The starting design is an antibody Fv, a paired heavy and light variable domain, modelled against a transcriptional repressor from Deinococci. It sits mostly on the target's loops, with the heavy chain making the bulk of the contacts. Nothing here was measured: the structures and the effects on binding are all computed predictions.

Target sequence: MEVRKDSLRNLLKRYGLRYSAPRASILQLFREAPRHVSAESLYLELKRRGGHLSLSTVYLNLSVLSDAGLLRKFKGVSGETIYDSNLQPHDHLLCERSGEVVDLPEIEINGVPLGRYLKERIEKETGWQVREPRLEFRGLAPEKRS

Starting design: VH: QVQLQESGPGLVKPSETLSLTCTVSGFSVNGDIIHWVRQAPGKGLEWLGVIYYTGLENYNTPFTSRLTISVDTSKNQFSLKLSSVTAADTAVYYCARGYNRYLEHWGQGTLVTVSS VL: EIVLTQSPDFQSVTPKEKVTITCRASQSVRTYLHWYQQKPDQSPKLLIKHASSLASGIPSRFSGSGSGTDFTLTINSLEAEDAATYYCQQNKIYPATFGQGTKLEIK

This is the structural model for those sequences.
Amino acid sequence: MEVRKDSLRNLLKRYGLRYSAPRASILQLFREAPRHVSAESLYLELKRRGGHLSLSTVYLNLSVLSDAGLLRKFKGVSGETIYDSNLQPHDHLLCERSGEVVDLPEIEINGVPLGRYLKERIEKETGWQVREPRLEFRGLAPEKRS
Amino acid sequence: QVQLQESGPGLVKPSETLSLTCTVSGFSVNGDIIHWVRQAPGKGLEWLGVIYYTGLENYNTPFTSRLTISVDTSKNQFSLKLSSVTAADTAVYYCARGYNRYLEHWGQGTLVTVSS
Amino acid sequence: EIVLTQSPDFQSVTPKEKVTITCRASQSVRTYLHWYQQKPDQSPKLLIKHASSLASGIPSRFSGSGSGTDFTLTINSLEAEDAATYYCQQNKIYPATFGQGTKLEIK
């Protein structure tokens, strides 16, 4: 039990952050599962677990964690901020019906990653120096679930 | 292209600490998610834990007291330490890159035998 | 912890036949269910990601289906090279878990 607290405390220290119970509780949820979550969704999950954090405290700590580089953030379908502990994928599928967010599968074209392929083709056609692309695909997730 | 290679001693004595490294190459290590999986001879796959490039980690429940997974970003290396080993810890140990919640790239595996 | 139960544990199969392997989760994993193939003395190899998406370089005779708790891997005309052990794996929540494996042998 103490091992888990010490682990999160050490992690926060490495990122220049002081330990706090709210911050650790939020970070613990990202440790338990891969997640794409809004502050409101995270707040509701913390409340379901018996937490007493206000939504504003959740927002504040998510902002602190993101600024420190422990989380990434992006805009959801309704303009809400979504937080993610997966720092690698910059591309997402966004469901317009449910707001569900799924990481884009790895896609290669002739052995070249999709983003790099698009970057190089656009540079060739426009003469622009293009930065790393951030791709968002909006649509409808499959309806069938169990 | 992504490449992962496990390394460490092939033989560890009981009660000692098993130490392995996973070296990742072929892409930027920012945002990497590395899983450790083991397989005892003739048995199935057992998930040990995961670490994000940030150092955020999670361990399978039986291992929470003995297992430490860490990352050294300056060397593009992920490490596993398992303390107080017994013969039951004899296995092939794999590291694998977990993009989008599936393990697409696997190392070759390294056999660790726990024996006197 | 989410337990994944595969069926059958073992199957001996004639080449060119259709093979079906099932994986049942103890609670919903939605579509975060993946399939791996492992040949003797080799690392596991990703076959199917997110229940039904074929991984890069995998022959089209492999397919996956299901969501929630019930999942199926199908090999639609078995080839000799498909003799291997097959595992399902969920990564909806940690700990990530594997099924116990299904060993396929060629008659």

Residues are numbered sequentially along each chain, not by an antibody scheme. Heavy CDR-H2 lays Tyr52, Thr54 and Leu56 across a surface that includes target Leu11, Phe30, Leu70, Asn86 and Leu87. Heavy CDR-H3 reaches target Pro34, Gln88 and the stretch from Asp103 to Glu106, while light CDR-L3 rests on target Glu32 through Pro34. Each candidate below is built on the best design so far, called the working design, and compared with it.

## Candidate 1: heavy T54M, G55F, L56E and N100H

Together, heavy T54M, G55F, L56E and N100H likely disfavor complex formation by a wide margin. The candidate has no reliable predicted placement, so only the old contacts offer clues.

Heavy Thr54 lies against target Leu70 and Leu87, Gly55 grazes target Leu11 and Arg14, and Leu56 nestles against target Leu11, Phe30 and Arg31. Extra bulk and a negative charge may suit this largely oily patch poorly, though the change at heavy 100 could also contribute. The starting design stays.

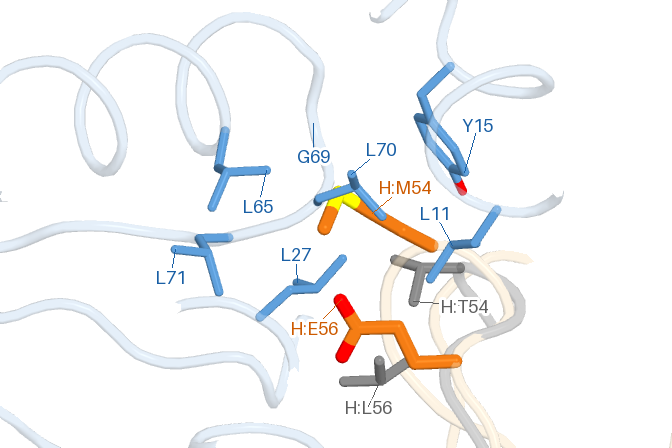
Heavy T54M and L56E laid onto the earlier pose near target Leu11, Tyr15 and Leu70, with old side chains gray, new ones orange and target residues blue. These views use one predicted model apiece and draw its polar contacts as dashes; the description keeps to bonds found in a majority of the models.

## Candidate 2: heavy G98A and N100T

With heavy G98A and N100T in place, the target is predicted to be engaged far better than by the working design. Heavy Gly98 has no consistent contact, whereas Ala98 hydrogen bonds through its backbone to target Gln88. Heavy Thr100 gives up the asparagine's bond to the target Leu104 backbone, makes its own backbone bond to Gln88, and touches target His90 as well as Asp103.

Nearby, heavy Arg101 gains a salt bridge to target Asp103, and light Lys49 and His50 settle against target Pro105, although heavy Tyr99 leaves Gln88. Alanine and beta-branched threonine both restrict backbone freedom, so they may hold CDR-H3 in a shape that fits. Both substitutions are carried forward.

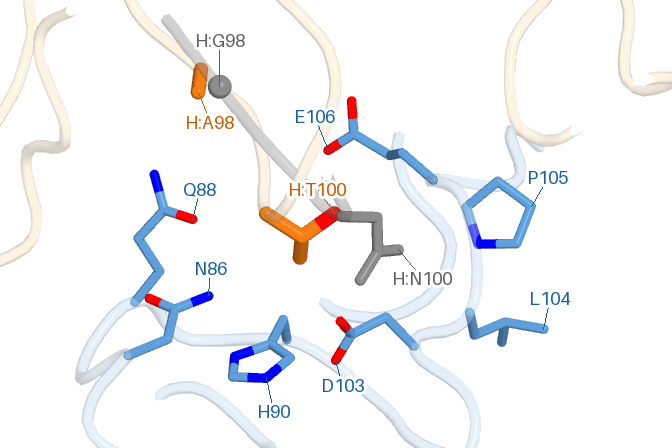
Heavy G98A and N100T beside target Gln88, His90 and Asp103.

## Candidate 3: heavy Y52S, T54M, L56V and R101V

When heavy Y52S, T54M, L56V and R101V enter the working design, predicted binding declines sharply. No dependable arrangement of the complex emerges.

Serine removes the ring that lies on target Ser85 and Asn86, methionine lengthens the side chain beside target Leu70, and valine at heavy 56 shortens the reach toward target Leu11. Valine at heavy 101 cannot pair with target Asp103. Any of these could matter, and none is kept.

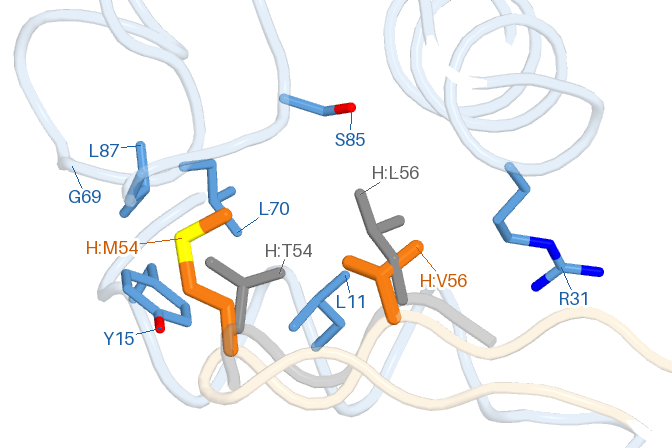
Heavy T54M and L56V laid onto the earlier pose, near target Leu11, Arg31, Leu70 and Leu87.

## Candidate 4: heavy G31S, Y52L and R101F, light H50N

With heavy G31S, Y52L and R101F plus light H50N, the expected affinity falls steeply. The new pose is too uncertain to read.

In the working design, heavy Gly31 only brushes target Gln88, but the other positions do more. Heavy Tyr52 covers target Ser85 and Asn86, heavy Arg101 links target Pro34 and Asp103, and light His50 leans on target Pro105. Losing those rings and the arginine's polar tip plausibly weakens several areas at once. The candidate is set aside.

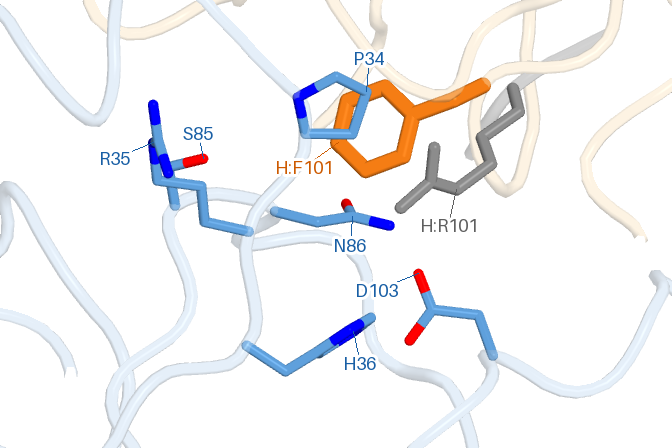
Heavy R101F with target Pro34, His36 and Asp103.

## Candidate 5: heavy Y99H

Carrying heavy Y99H, the binder is improved in predicted binding over the working design. Histidine rests against target Glu106 just as tyrosine does, and the only other change is that heavy Thr100 slips off target Asp103.

These contacts do not explain the gain, though a smaller polar ring may sit comfortably beside the acidic glutamate. Heavy His99 joins the working design.

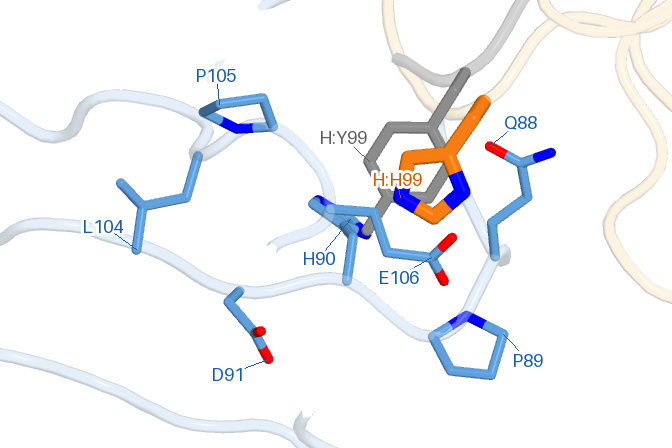
Heavy Y99H among target His90, Pro105 and Glu106.

## Candidate 6: heavy R101L

Heavy R101L likely disfavors complex formation, and strongly. Leucine still touches target Pro34 but loses both the hydrogen bond to its backbone and the salt bridge to target Asp103. Heavy Tyr102 also comes away from target Pro105, and light His50 from Asp103.

Since this substitution stands alone, it suggests that nonpolar contact is not enough at this CDR-H3 position. Arginine stays.

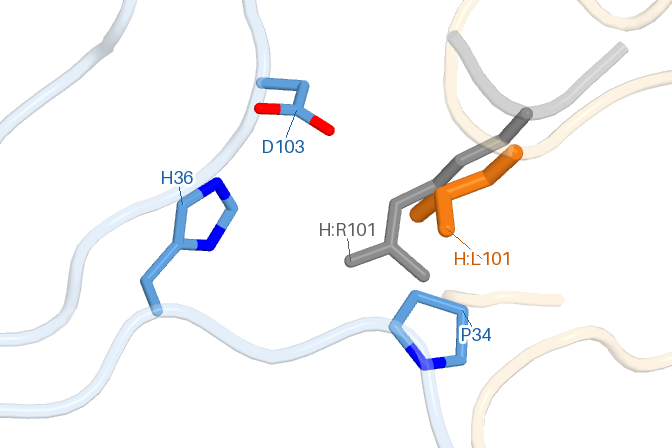
Heavy R101L next to target Pro34, His36 and Asp103.

## Candidate 7: heavy I33D, Y52H and Y102N, light Y32K

With heavy I33D, Y52H and Y102N and light Y32K in place, modelled engagement of the target is much worse. The binder cannot be positioned with confidence.

Before the change, heavy Ile33 and Tyr52 both meet target Asn86. Heavy Tyr102 lies on target Pro105 and bonds to the Glu106 backbone, while light Tyr32 bonds to the backbone of target Asp103. Swapping these for smaller or charged residues probably costs both surface fit and hydrogen bonds. The working design is unchanged.

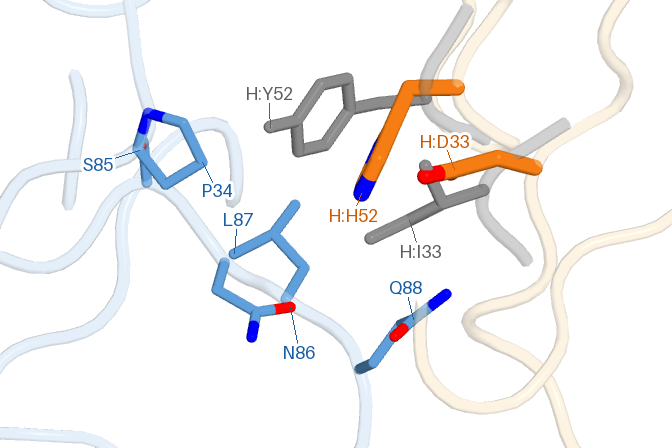
Heavy Y52H and I33D near target Ser85, Asn86 and Gln88.

## Candidate 8: heavy T100S, light K49Y

When heavy T100S and light K49Y are introduced, computed binding declines greatly. Heavy Ser100 keeps the backbone bond to target Gln88 and adds a hydrogen bond to Asp103, but no longer touches His90. In the light framework, Tyr49 stays on target Pro105 without the lysine's bond to the Glu106 backbone.

Heavy Arg101 also loses its salt bridge, and heavy Tyr102 its bond to target Glu106. New contacts from heavy His99 to target Leu104 and Pro105 apparently do not compensate. The blame cannot be divided between the substitutions, and both are dropped.

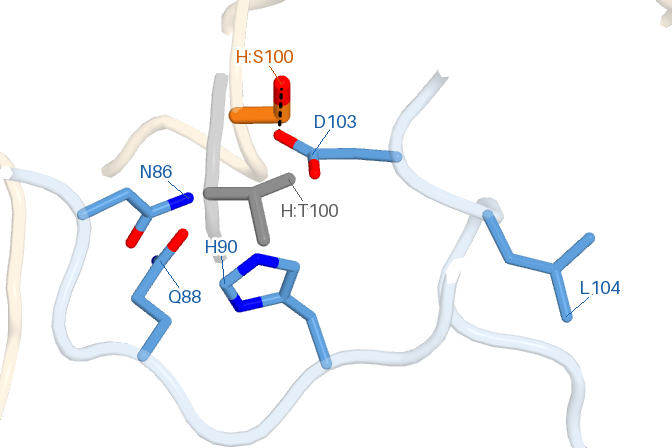
Heavy T100S with target Gln88, His90 and Asp103.

## Candidate 9: heavy T100N, light I93T

With heavy T100N and light I93T, predicted affinity falls. Heavy Asn100 contacts target Asp103 and the Leu104 backbone in place of Gln88 and His90. Light Thr93 trades the isoleucine's nonpolar contact with target Ala33 for a hydrogen bond to the Glu32 backbone, and heavy Val29 picks up target Pro89.

Either exchange could account for the decline, and neither is adopted.

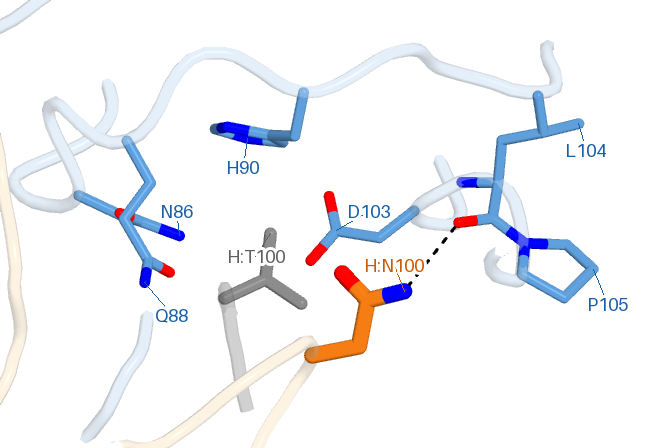
Heavy T100N near target Gln88, His90, Asp103 and Leu104.

## Candidate 10: heavy T100N

Carrying heavy T100N alone, the binder is expected to be impaired relative to the working design. Asparagine hydrogen bonds to the backbones of target Asp103 and Leu104, yet again gives up Gln88 and His90.

This isolates a preference for threonine, which is retained. It seems that where the loop is anchored matters more than simply adding hydrogen bonds.

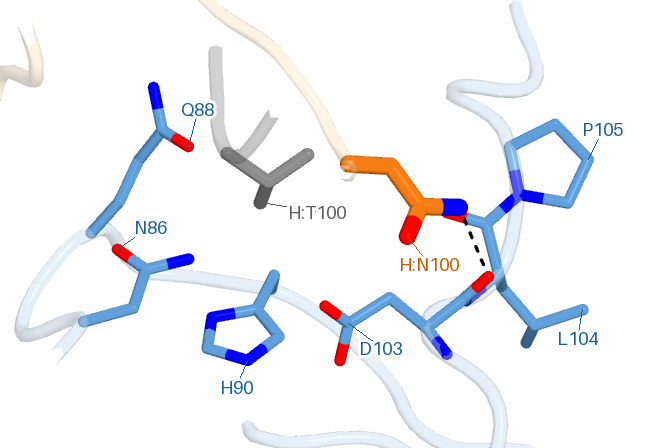
Heavy T100N alongside target Gln88, Asp103, Leu104 and Pro105.

## Candidate 11: heavy R101K

Heavy R101K likely makes complex formation far less favorable. Lysine preserves the salt bridge to target Asp103 and the contact with Pro34, and heavy Thr100 even regains Asp103. What disappears is the hydrogen bond to the target Pro34 backbone.

Leucine loses that same bond, so charge alone appears insufficient. Arginine's broad guanidinium group can serve a backbone carbonyl and a carboxylate together, which lysine does not manage here. Heavy Arg101 remains.

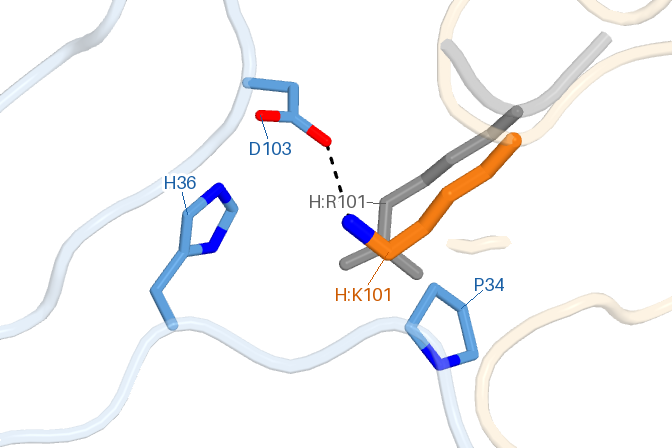
Heavy R101K beside target Pro34, His36 and Asp103.

## Candidate 12: heavy Y52F and R97Y

With heavy Y52F and R97Y in place, the target is predicted to be held far less well. Heavy Phe52 still covers target Ser85 and Asn86, and heavy 97 only skims target Gln88 before and after. Elsewhere, heavy Ile33 loses Gln88 and heavy His99 loses target Glu106, while heavy Glu57 gains a backbone bond to target Arg31.

The direct contacts leave so large a drop unexplained. An indirect shift in CDR-H3 is one possibility, but the missing hydroxyl at heavy 52 cannot be excluded. Neither substitution is kept.

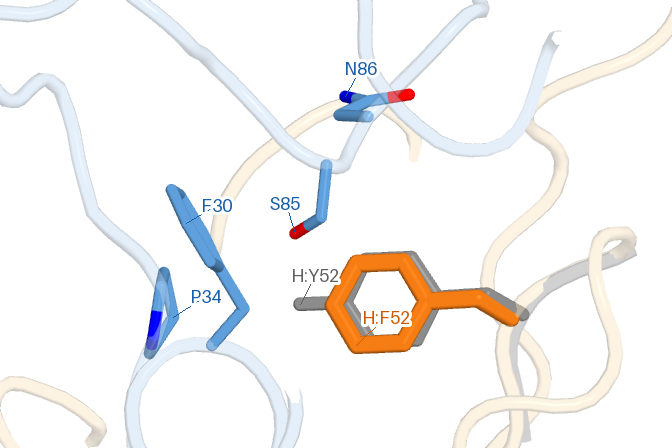
Heavy Y52F with target Phe30, Pro34, Ser85 and Asn86.

## Candidate 13: heavy H99R, light I93N

When heavy H99R and light I93N are introduced, modelled binding drops a long way. Heavy Arg99 stays against target Glu106 and adds backbone bonds to Asn86 and Gln88. Light Asn93, however, scarcely reaches target Glu32 and Ala33, where isoleucine sits against the alanine.

Farther off, heavy Ile33 leaves target Gln88, and heavy framework residues Thr64 and Leu67 lose their backbone bonds to target Arg4. Local gains may come at the expense of the wider fit. The working design stands.

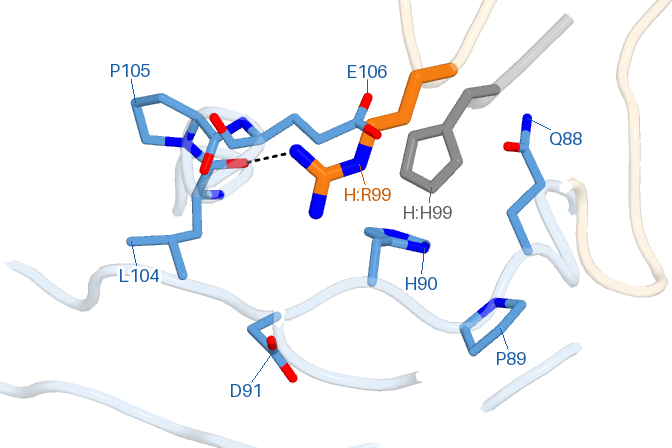
Heavy H99R among target Gln88, His90 and Glu106.

## Candidate 14: heavy N58S, H99Y and E104K, light N91G

With heavy N58S, H99Y and E104K plus light N91G, predicted affinity rises. Heavy Glu104 places a negative charge near target Glu106, and lysine turns that pairing into a salt bridge. Heavy Tyr99 spreads over target His90, Pro105 and Glu106. Heavy Ser58 preserves the bond to the target Arg31 backbone, neighboring Glu57 adds a backbone bond to Arg31, and light 91 remains at the fringe of target Pro34.

The charge reversal is an attractive explanation, but no candidate isolates it. Histidine outranks tyrosine at heavy 99 when tested alone, so tyrosine may either suit the new surroundings or be offset by the other changes. All four are carried forward.

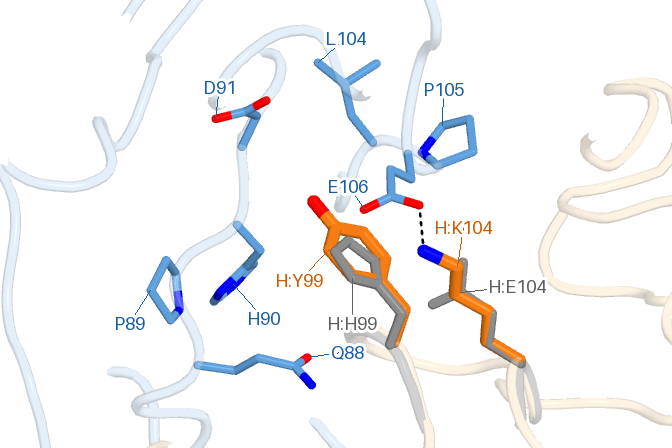
Heavy H99Y and E104K near target His90, Pro105 and Glu106.

## What the predictions favor

Candidate 14 is the best design overall, with a confidently modelled interface and far better predicted binding than the start. It differs from the start by heavy N58S, G98A, N100T and E104K and light N91G.

Final design: VH: QVQLQESGPGLVKPSETLSLTCTVSGFSVNGDIIHWVRQAPGKGLEWLGVIYYTGLESYNTPFTSRLTISVDTSKNQFSLKLSSVTAADTAVYYCARAYTRYLKHWGQGTLVTVSS VL: EIVLTQSPDFQSVTPKEKVTITCRASQSVRTYLHWYQQKPDQSPKLLIKHASSLASGIPSRFSGSGSGTDFTLTINSLEAEDAATYYCQQGKIYPATFGQGTKLEIK

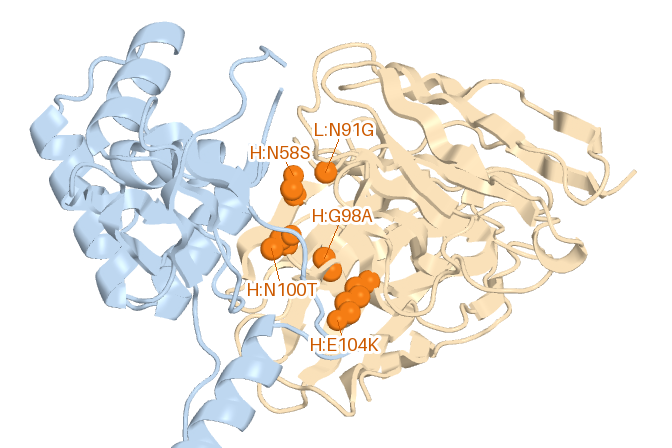
The whole final complex, with the target pale blue, the binder pale orange and side chains that differ from the start as orange spheres.

The clearest preferences lie in heavy CDR-H3. The predictions favor arginine at 101, spanning the target Pro34 backbone and Asp103, and threonine at 100, meeting target Gln88 and His90. Alanine at heavy 98 and a positive charge at heavy 104, facing target Glu106, belong to favored combinations. Heavy 99 accommodates a histidine or tyrosine ring.

Around that core, the evidence comes from grouped substitutions and is less specific. It favors keeping heavy Ile33 and Tyr52 on target Asn86, compact heavy Thr54 and nonpolar Leu56 on the leucine-rich patch, and light Ile93 on target Ala33. It also favors heavy Tyr102 and light Tyr32, Lys49 and His50 along target Asp103 to Glu106. The changes to avoid are replacing heavy Arg101, even with lysine, remodelling several CDR-H2 packing residues at once, and chasing new hydrogen bonds at the cost of existing anchors.